Engineer: The target is Peptidase M15 from Bacteroidales: MNPFPVREPEREKLSEHFTITEMSRSATAIRHGWDNKPTELAVVNLRLLCENVLEPLRRRFGVLRITSGYRSKKVNEAVGGAEFSQHLYGEAADIFVPNAEVGKKMFDFIRQTLPYDQLIYECRRRDNAQWIHVSYSIEHLRRQHFMHYEMPDNSAKALRKVG

The starting nanobody, numbered sequentially along its chain, is: QVQLQESGGGLVQPGGSLRLSCAASGFTFSDHSMNWVRQAPGEGREWVSSIFKIGDKTYYADSVKGRFTIARDNVKNTLYLLMDSLKSDDTAVYYCARRNGRGAGLTRRGWSWGQGTQVTVSS

Predicted complex (target, then binder):
């Protein structure tokens, strides 16, 4: 008889396909030896984000690669995040975009059909990285959206909408 | 400009009850979810409870579920926390808090806080 039963990670589920581990994974935290465990409020917020935004998006587009979810204050500072980033509260996720065609379809689907507070399309010219930042908040659902592009070298221009 | 003023704290024996109030002004109260946060001596601030702007959804920390009830009155611009079955571990300063939104202008703080009201649970 084993006197030390193996623990099941069952209560880390946020929704059907998302877990706390996935939504709080941080290479930055690992490199510095910091924990990146969400607060209780952040877990409430992450669950709402997953249920209202990420699960419907996943049903439409398949498995999503979440590149950033919850960030502790230390992690957020280290990655250069805004002082009052919604990632700090478990309200936001950054979703990997493999190419501009898929990115546009994902962005338009969220904008047209899902509840959100903030929705940002990012395209970084330097390494051609693209991602979508999306948030859901019990505090507000502003439905604020904008795109941030770096243009070609001789005509670079960022277009942003904050509201 | 945002003003939050807590009241109703005090000294109470274990198993007792208290009702905290928070008077809000300087913003449209009914447009914001509201929160209770507490801070025990020597500890960081701990989230206690949240209520949605129209009052239809409430959320609680595991440590207070079943004992505390958050409520709001959007006519009187007042937030409440009804605390029952109080324990010594509930001893803290209790803050009424609003998460600052991201409107047309950027805010400089993540939260607006009241001054807090002391709750002490002691025999």
């Amino acid at each position: 008889m084993n006197p030390f039963p193996v623990r099941e990670p069952e209560r880390e589920k946020l929704s059907e396909h998302f877990t706390i581990t996935e939504m709080s994974r941080s290479a930055t935290a690992i490199r510095h030896g910091w924990d990146n465990k969400p607060t209780e409020l952040a877990v409430v917020n992450l669950r709402l984000l997953c249920e209202n935004v990420l699960e419907p998006l996943r049903r439409r587009f398949g498995v999503l690669r979440i590149t950033s979810g919850y960030r502790s204050k230390k992690v957020n500072e280290a990655v250069g995040g805004a002082e009052f980033s919604q990632h700090l509260y478990g309200e936001a996720a950054d979703i990997f975009v493999p190419n501009a065609e898929v990115g546009k379809k994902m962005f338009d689907f969220i904008r047209q059909t899902l509840p959100y507070d903030q929705l940002i399309y990012e395209c970084r010219r330097r390494d051609n990285a693209q991602w979508i930042h999306v948030s859901y908040s019990i505090e507000h659902l502003r439905r604020q959206h904008f795109m941030h592009y770096e243009m070609p070298d001789n005509s670079a221009k960022a277009l942003r909408k904050v509201g | 400009q945002v003003q939050l003023q807590e009241s109703g704290g005090g000294l109470v024996q274990p198993g007792g009850s208290l009702r905290l109030s928070c008077a809000a002004s300087g913003f449209t109260f009914s447009d914001h979810s509201m929160n209770w946060v507490r801070q025990a001596p020597g500890e960081g601030r701990e989230w206690v409870s949240s209520i949605f702007k129209i009052g239809d959804k409430t959320y609680y920390a595991d440590s207070v579920k079943g004992r505390f009830t958050i409520a709001r009155d959007n006519v009187k611009n007042t937030l409440y926390l009804l605390m029952d079955s109080l324990k010594s571990d509930d001893t803290a300063v209790y803050y009424c808090a609003r998460r600052n939104g991201r409107g047309a202008g950027l805010t400089r703080r993540g939260w607006s806080w009241g001054q807090g009201t002391q709750v002490t649970v002691s025999s």

Analyst: All structures and binding effects here are model predictions, not experimental findings.

Engineer: The S33V+R99Y variant and the starting design bind the target about equally. True or false?

Analyst: False; the variant is predicted to bind worse. The binder's Ser33, in CDR1, hydrogen-bonds to the backbone of target Ile138 and rests against Glu139. The binder's Arg99, in CDR3, forms a salt bridge with target Glu91 and lies against Tyr89 and Glu139. Valine removes the hydroxyl and tyrosine the positive charge. Either loss could matter, but the variant cannot be placed reliably, so its contacts are unknown.

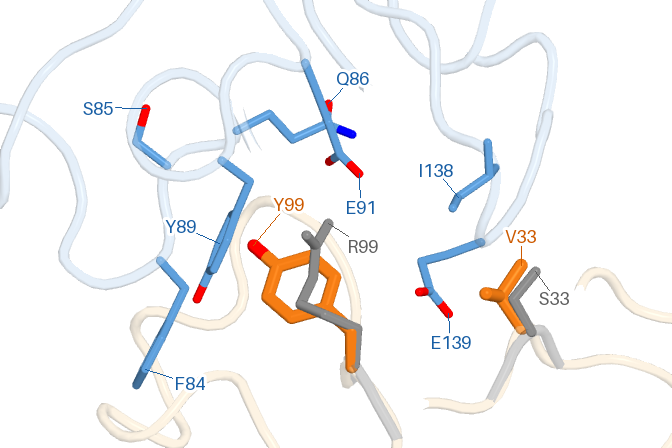
S33V+R99Y laid onto the earlier pose, with old side chains gray, new ones orange and target residues, including Glu91, Ile138 and Glu139, blue. Throughout, dashed lines are the polar contacts of just the one model drawn; the description keeps to bonds found in a majority of the models.

Engineer: Does S33M alone improve or worsen binding?

Analyst: It worsens predicted binding, and no trustworthy pose emerges. Methionine is longer than serine and cannot donate its hydrogen bond to target Ile138, so crowding or the missing hydroxyl may be responsible.

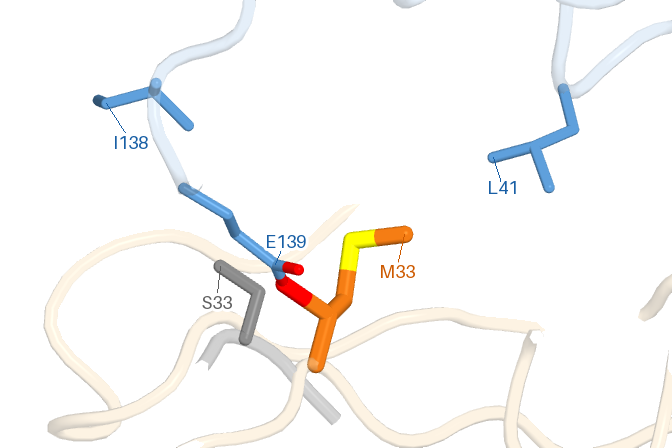
S33M beside target Leu41, Ile138 and Glu139.

Engineer: Would H32Y disrupt binding?

Analyst: No, modelled binding looks undisturbed. Neither histidine nor tyrosine at this CDR1 position keeps steady contact with the target, which probably explains the tolerance. Target Ile138 gains packing from the binder's Ser33 and loses it from Tyr59. The starting design remains the running best.

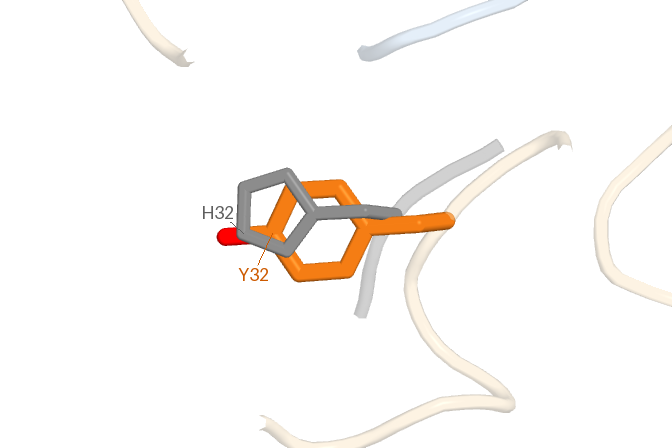
H32Y, with no target residue close enough to draw.

Engineer: Does R99Y by itself improve affinity?

Analyst: No, predicted affinity drops, and the pose becomes uncertain. Tyrosine offers a ring for packing but cannot replace the salt bridge to target Glu91. With target Glu139 also nearby, this acidic patch seems to prefer a positive partner.

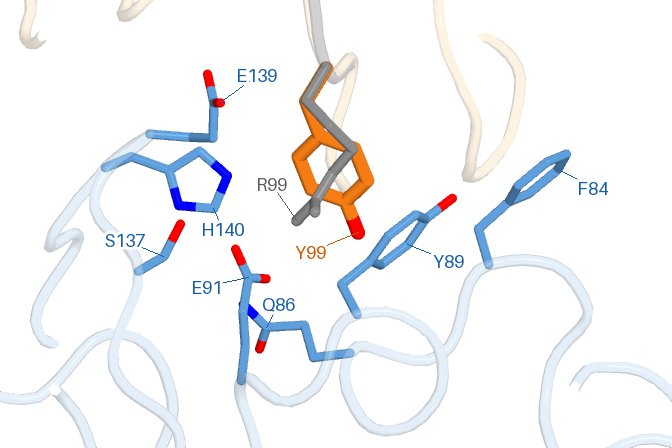
R99Y laid onto the earlier pose, near target Tyr89, Glu91 and Glu139.

Engineer: Y59A+R102W and the running best bind about equally. True or false?

Analyst: False; computed binding is worse, with no dependable placement. The binder's Tyr59, in CDR2, covers the hydrophobic target residues Val44, Leu48 and Ile138, which alanine is probably too short to span. The binder's Arg102, in CDR3, hydrogen-bonds to the backbone of target Phe84 and leans against Arg142, and tryptophan puts a rigid, bulky group there. The two effects cannot be separated.

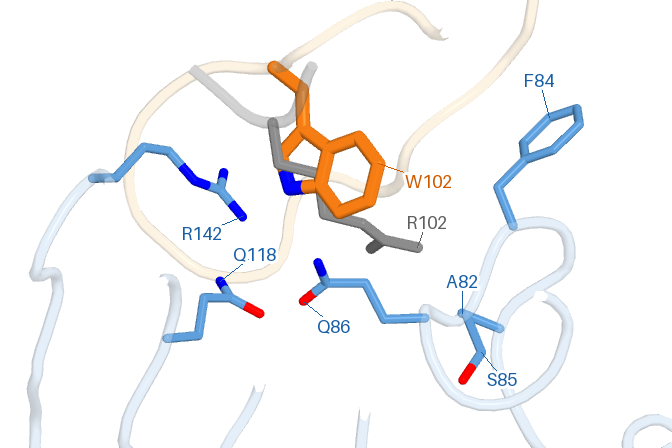
R102W near target Phe84, Gln86 and Arg142.

Engineer: Can you tell me whether R102Y improves or worsens binding?

Analyst: Neither; it looks neutral in the prediction and is not kept. Tyrosine only grazes target Phe84, Gln86 and Arg142. Arginine's hydrogen bond and packing disappear, but so does a positive charge beside target Arg142, so loss and relief may cancel.

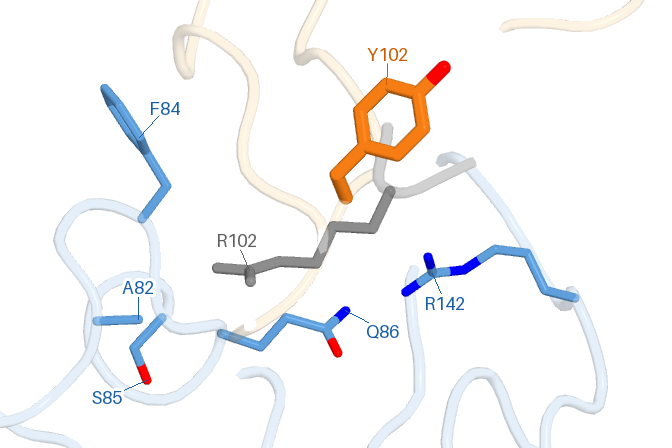
R102Y beside target Phe84, Gln86 and Arg142.

Engineer: Would Y59I disrupt binding?

Analyst: Yes, binding is predicted to weaken, and the variant has no clear placement. Isoleucine is hydrophobic, so that property alone seems insufficient. Tyrosine's longer, flat side chain may better cover target Val44, Leu48 and Ile138.

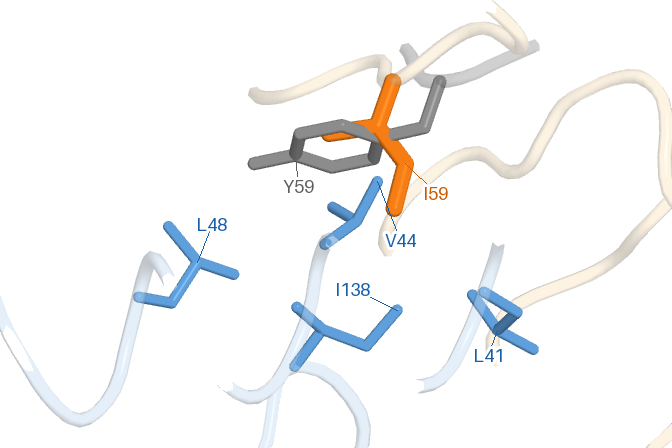
Y59I with target Leu41, Val44, Leu48 and Ile138.

Engineer: Does R102L improve the binder's affinity?

Analyst: No, modelled affinity is steady, and the change is not kept. Leucine gives up arginine's hydrogen bond to the backbone of target Phe84 and settles against target His140 and Arg142, while the binder's pose shifts. As with tyrosine, removing the repulsion from target Arg142 may offset the lost bond. This position does not appear to need a charge.

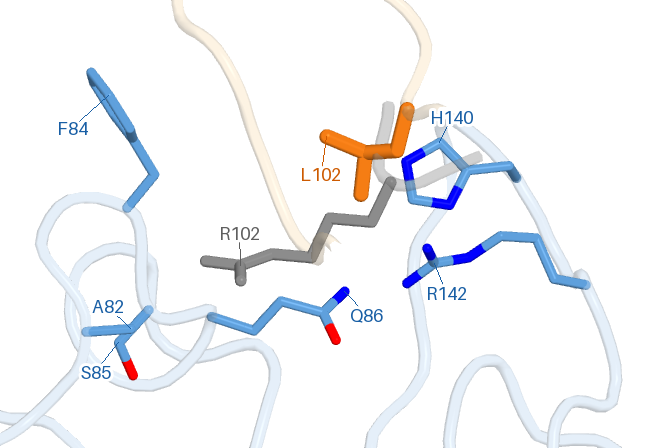
R102L near target Phe84, His140 and Arg142.

Engineer: The R99T variant and the running best bind about equally. True or false?

Analyst: False; the variant is expected to bind worse, and its contacts are uncertain. Threonine lacks both arginine's reach toward target Tyr89 and Glu139 and its charge for Glu91. A small neutral residue and a large one both fare worse here, suggesting that the salt bridge matters.

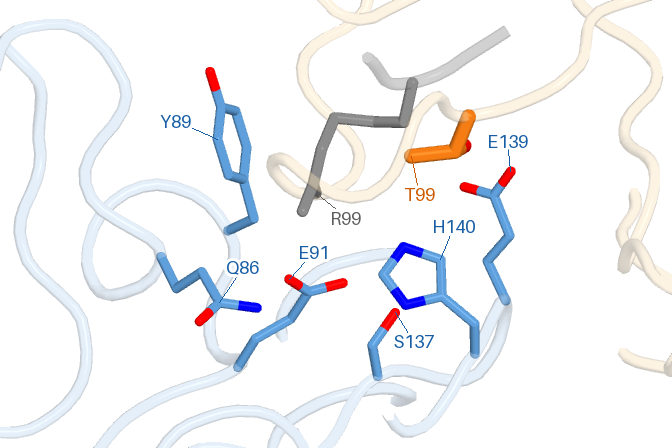
R99T near target Tyr89, Glu91 and Glu139.

Engineer: Can you tell me whether S33T+R99Y improves or worsens binding?

Analyst: It worsens computed binding, again without a reliable pose. Threonine retains a hydroxyl that could in principle bond to the backbone of target Ile138 as serine does, but tyrosine still cannot form the salt bridge with target Glu91. Since R99Y is unfavorable alone, it may account for the result, and the effect of S33T remains unknown.

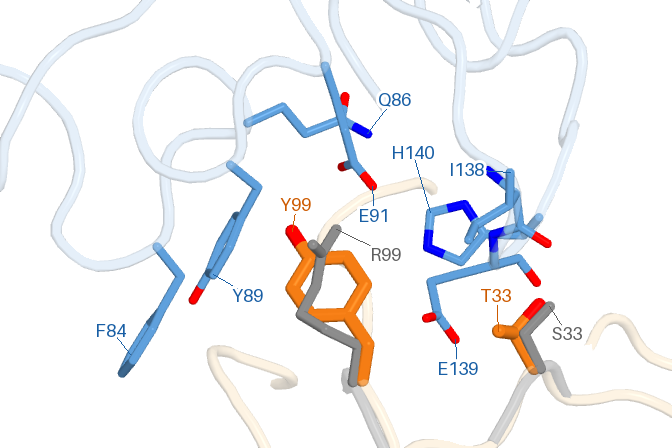
S33T+R99Y laid onto the earlier pose, near target Tyr89, Glu91, Ile138 and Glu139.

Engineer: Would G101P+G110D disrupt binding to the target?

Analyst: No, it enhances predicted binding, and this variant becomes the running best. Both changes are in CDR3. The binder's Gly110 only brushes target Phe84 and Tyr89, whereas Asp110 lies against both rings and hydrogen-bonds to Tyr89, whose hydroxyl is a natural partner for a carboxylate. The binder's Pro101 has as little contact with target His140 as the glycine it replaces, though proline may stiffen the loop in a useful shape. The binder's Arg102 also loses both its packing and its like-charge encounter with target Arg142. The new contacts at position 110 are a plausible explanation, but neither change is tested alone.

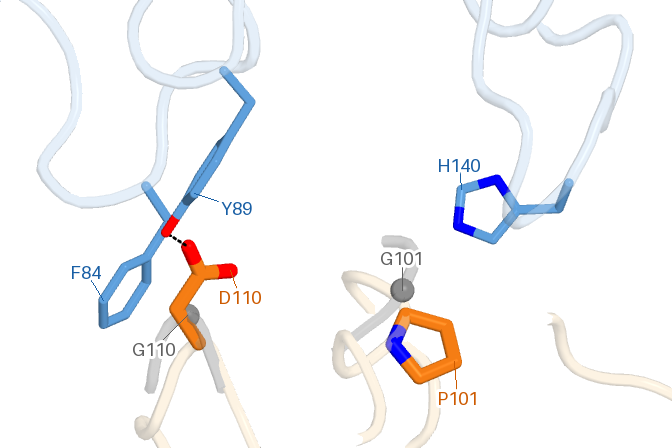
G101P+G110D with target Phe84, Tyr89 and His140.

Engineer: With those two changes in place, does Y59R improve affinity?

Analyst: No, predicted affinity drops sharply, and the binder cannot be positioned with any certainty. Arginine brings a charge to where tyrosine meets target Val44, Leu48 and Ile138, and burying it among those hydrophobic side chains would probably be costly. Together with the isoleucine result, this suggests that the patch prefers a broad, uncharged ring. Tyr59 stays in the binder.

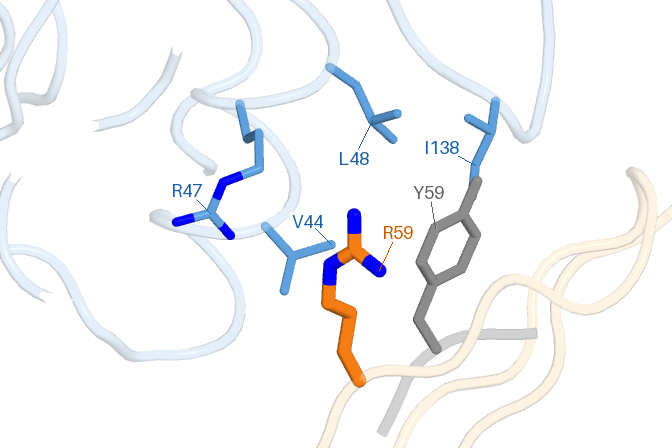
Y59R near target Val44, Arg47, Leu48 and Ile138.

Engineer: The D110T+W111F variant and the running best bind about equally. True or false?

Analyst: False; modelled binding is far worse. In the running best, these CDR3 neighbors both hydrogen-bond to target Tyr89 and press against it. The binder's Asp110 also contacts target Phe84, and the binder's Trp111 reaches target Leu41. Threonine removes the carboxylate, while phenylalanine is smaller than tryptophan and lacks its ring NH. The pair may loosen the hold on target Tyr89, but there is no dependable pose to confirm that, and the loss cannot be assigned to either change.

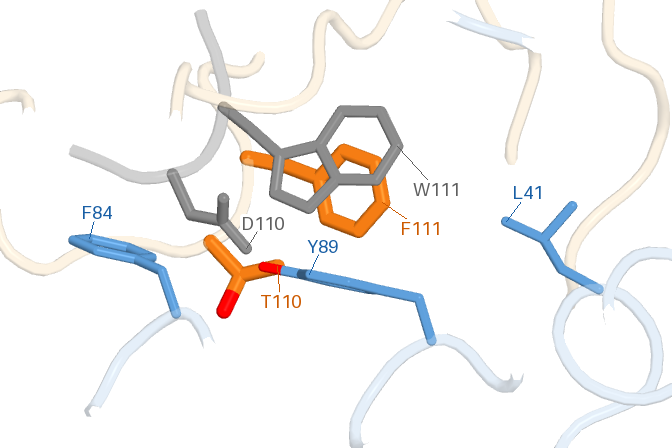
D110T+W111F beside target Leu41, Phe84 and Tyr89.

Engineer: Does S50V improve or worsen binding to the target?

Analyst: It improves predicted binding and joins G101P+G110D in the running best. The binder's Ser50, in CDR2, only skims target Leu41 and Ile138, and valine makes just marginal contact with Ile138, so its own contacts do not explain the gain. Elsewhere, the binder's Ser33 trades its bond to the backbone of target Ile138 and its packing against Glu139 for a hydrogen bond to Glu139. The binder's framework Glu46 also no longer sits close to the like charge of target Glu40. The benefit may therefore be indirect, through a small adjustment in how the surfaces meet.

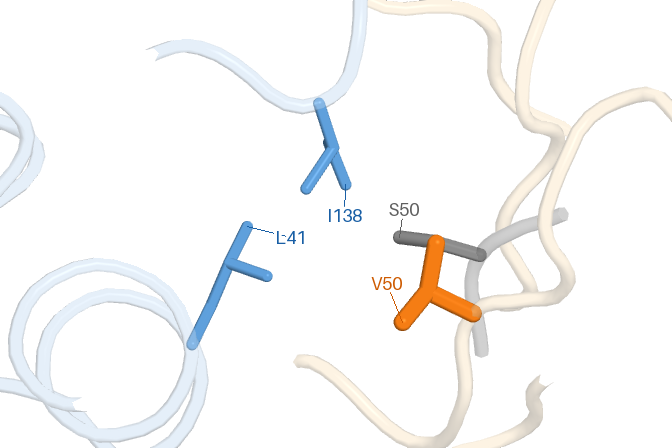
S50V near target Leu41 and Ile138.

Engineer: Would R102V disrupt binding?

Analyst: No, it greatly enhances computed binding and is carried forward. In the design it replaces, the binder's Arg102 bonds to target His140 and Arg142 only through its backbone. Valine keeps those hydrogen bonds and adds packing against target Phe84 and Tyr89. The surrounding loop engages too: the binder's Pro101 now rests on target His140, its Gly103 forms a backbone-to-backbone hydrogen bond with target Phe84, and its Thr107 lies against that same residue. The binder's Arg99 does lose contact with target Tyr89.

A compact, branched hydrophobic side chain may let the loop seat closely against the two aromatic rings. Leucine and tyrosine look neutral here, but those variants are built on the starting design, so the difference could reflect valine's shape, the intervening changes or both.

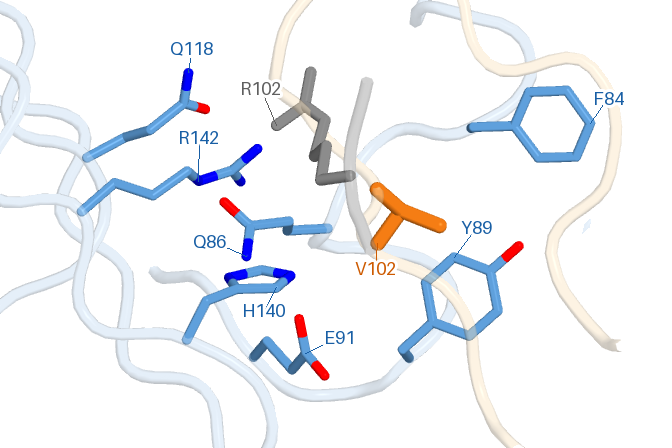
R102V among target Phe84, Tyr89, His140 and Arg142.

Engineer: Could you tell me whether S33R+R108A improves the affinity of this binder?

Analyst: No, expected affinity drops, and neither change is kept. In place of serine's hydrogen bond, the binder's Arg33 forms a salt bridge with target Glu139, hydrogen-bonds to Asn45 and leans on Ile138. The binder's Phe52 gains contact with target Val44 and Leu48, and its Arg99 regains target Tyr89. In CDR3, position 108 scarcely meets target Phe84 as either arginine or alanine, but the binder's Thr107 loses its packing there. The contacts, mostly gains, do not readily explain the drop. A long side chain at position 33 may strain the fit, or removing the binder's Arg108 may unsettle the loop.

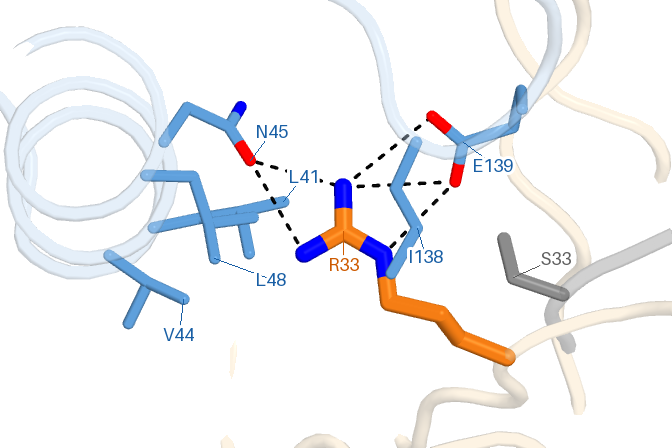
S33R near target Asn45, Ile138 and Glu139.

Engineer: Which design is best overall?

Analyst: The one carrying S50V+G101P+R102V+G110D. It is predicted to bind far better than the starting design, and its interface is modelled with confidence. Its sequence is: QVQLQESGGGLVQPGGSLRLSCAASGFTFSDHSMNWVRQAPGEGREWVSVIFKIGDKTYYADSVKGRFTIARDNVKNTLYLLMDSLKSDDTAVYYCARRNPVGAGLTRRDWSWGQGTQVTVSS

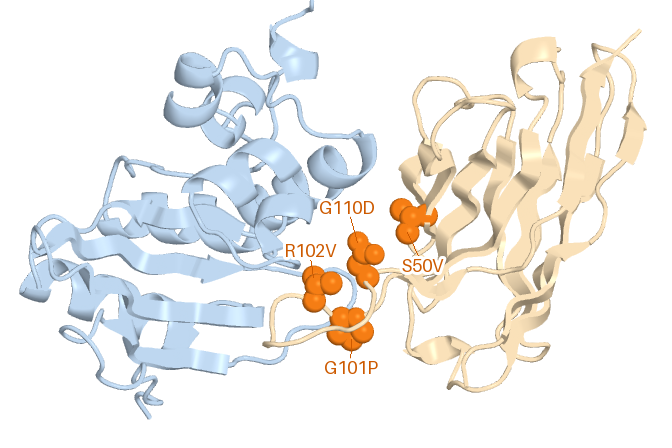
The whole final complex, with the target pale blue, the binder pale orange and the side chains of S50V+G101P+R102V+G110D as orange spheres.

Engineer: What does this target want from a binder?

Analyst: The predictions favor a CDR3 that fits closely around target Phe84 and Tyr89. On the binder, that means a compact hydrophobic valine at 102, supported by Thr107 and by Pro101 and Asp110 introduced together, with the backbone at 102 and 103 free to make hydrogen bonds. They also favor a long, positive arginine at 99 for target Glu91 and a small, polar serine at 33 for target Glu139.

Across the hydrophobic patch, they favor the binder's aromatic residues: Tyr59 on target Val44, Phe52 on target Ile138, and Trp47 and Trp111 on target Leu41, although only Tyr59 is changed on its own. Valine at 50 is preferred to serine, probably indirectly.

The predictions argue against removing the charge at 99, putting a long side chain at 33, replacing the ring at 59, especially with arginine, and giving up Asp110 and Trp111 together.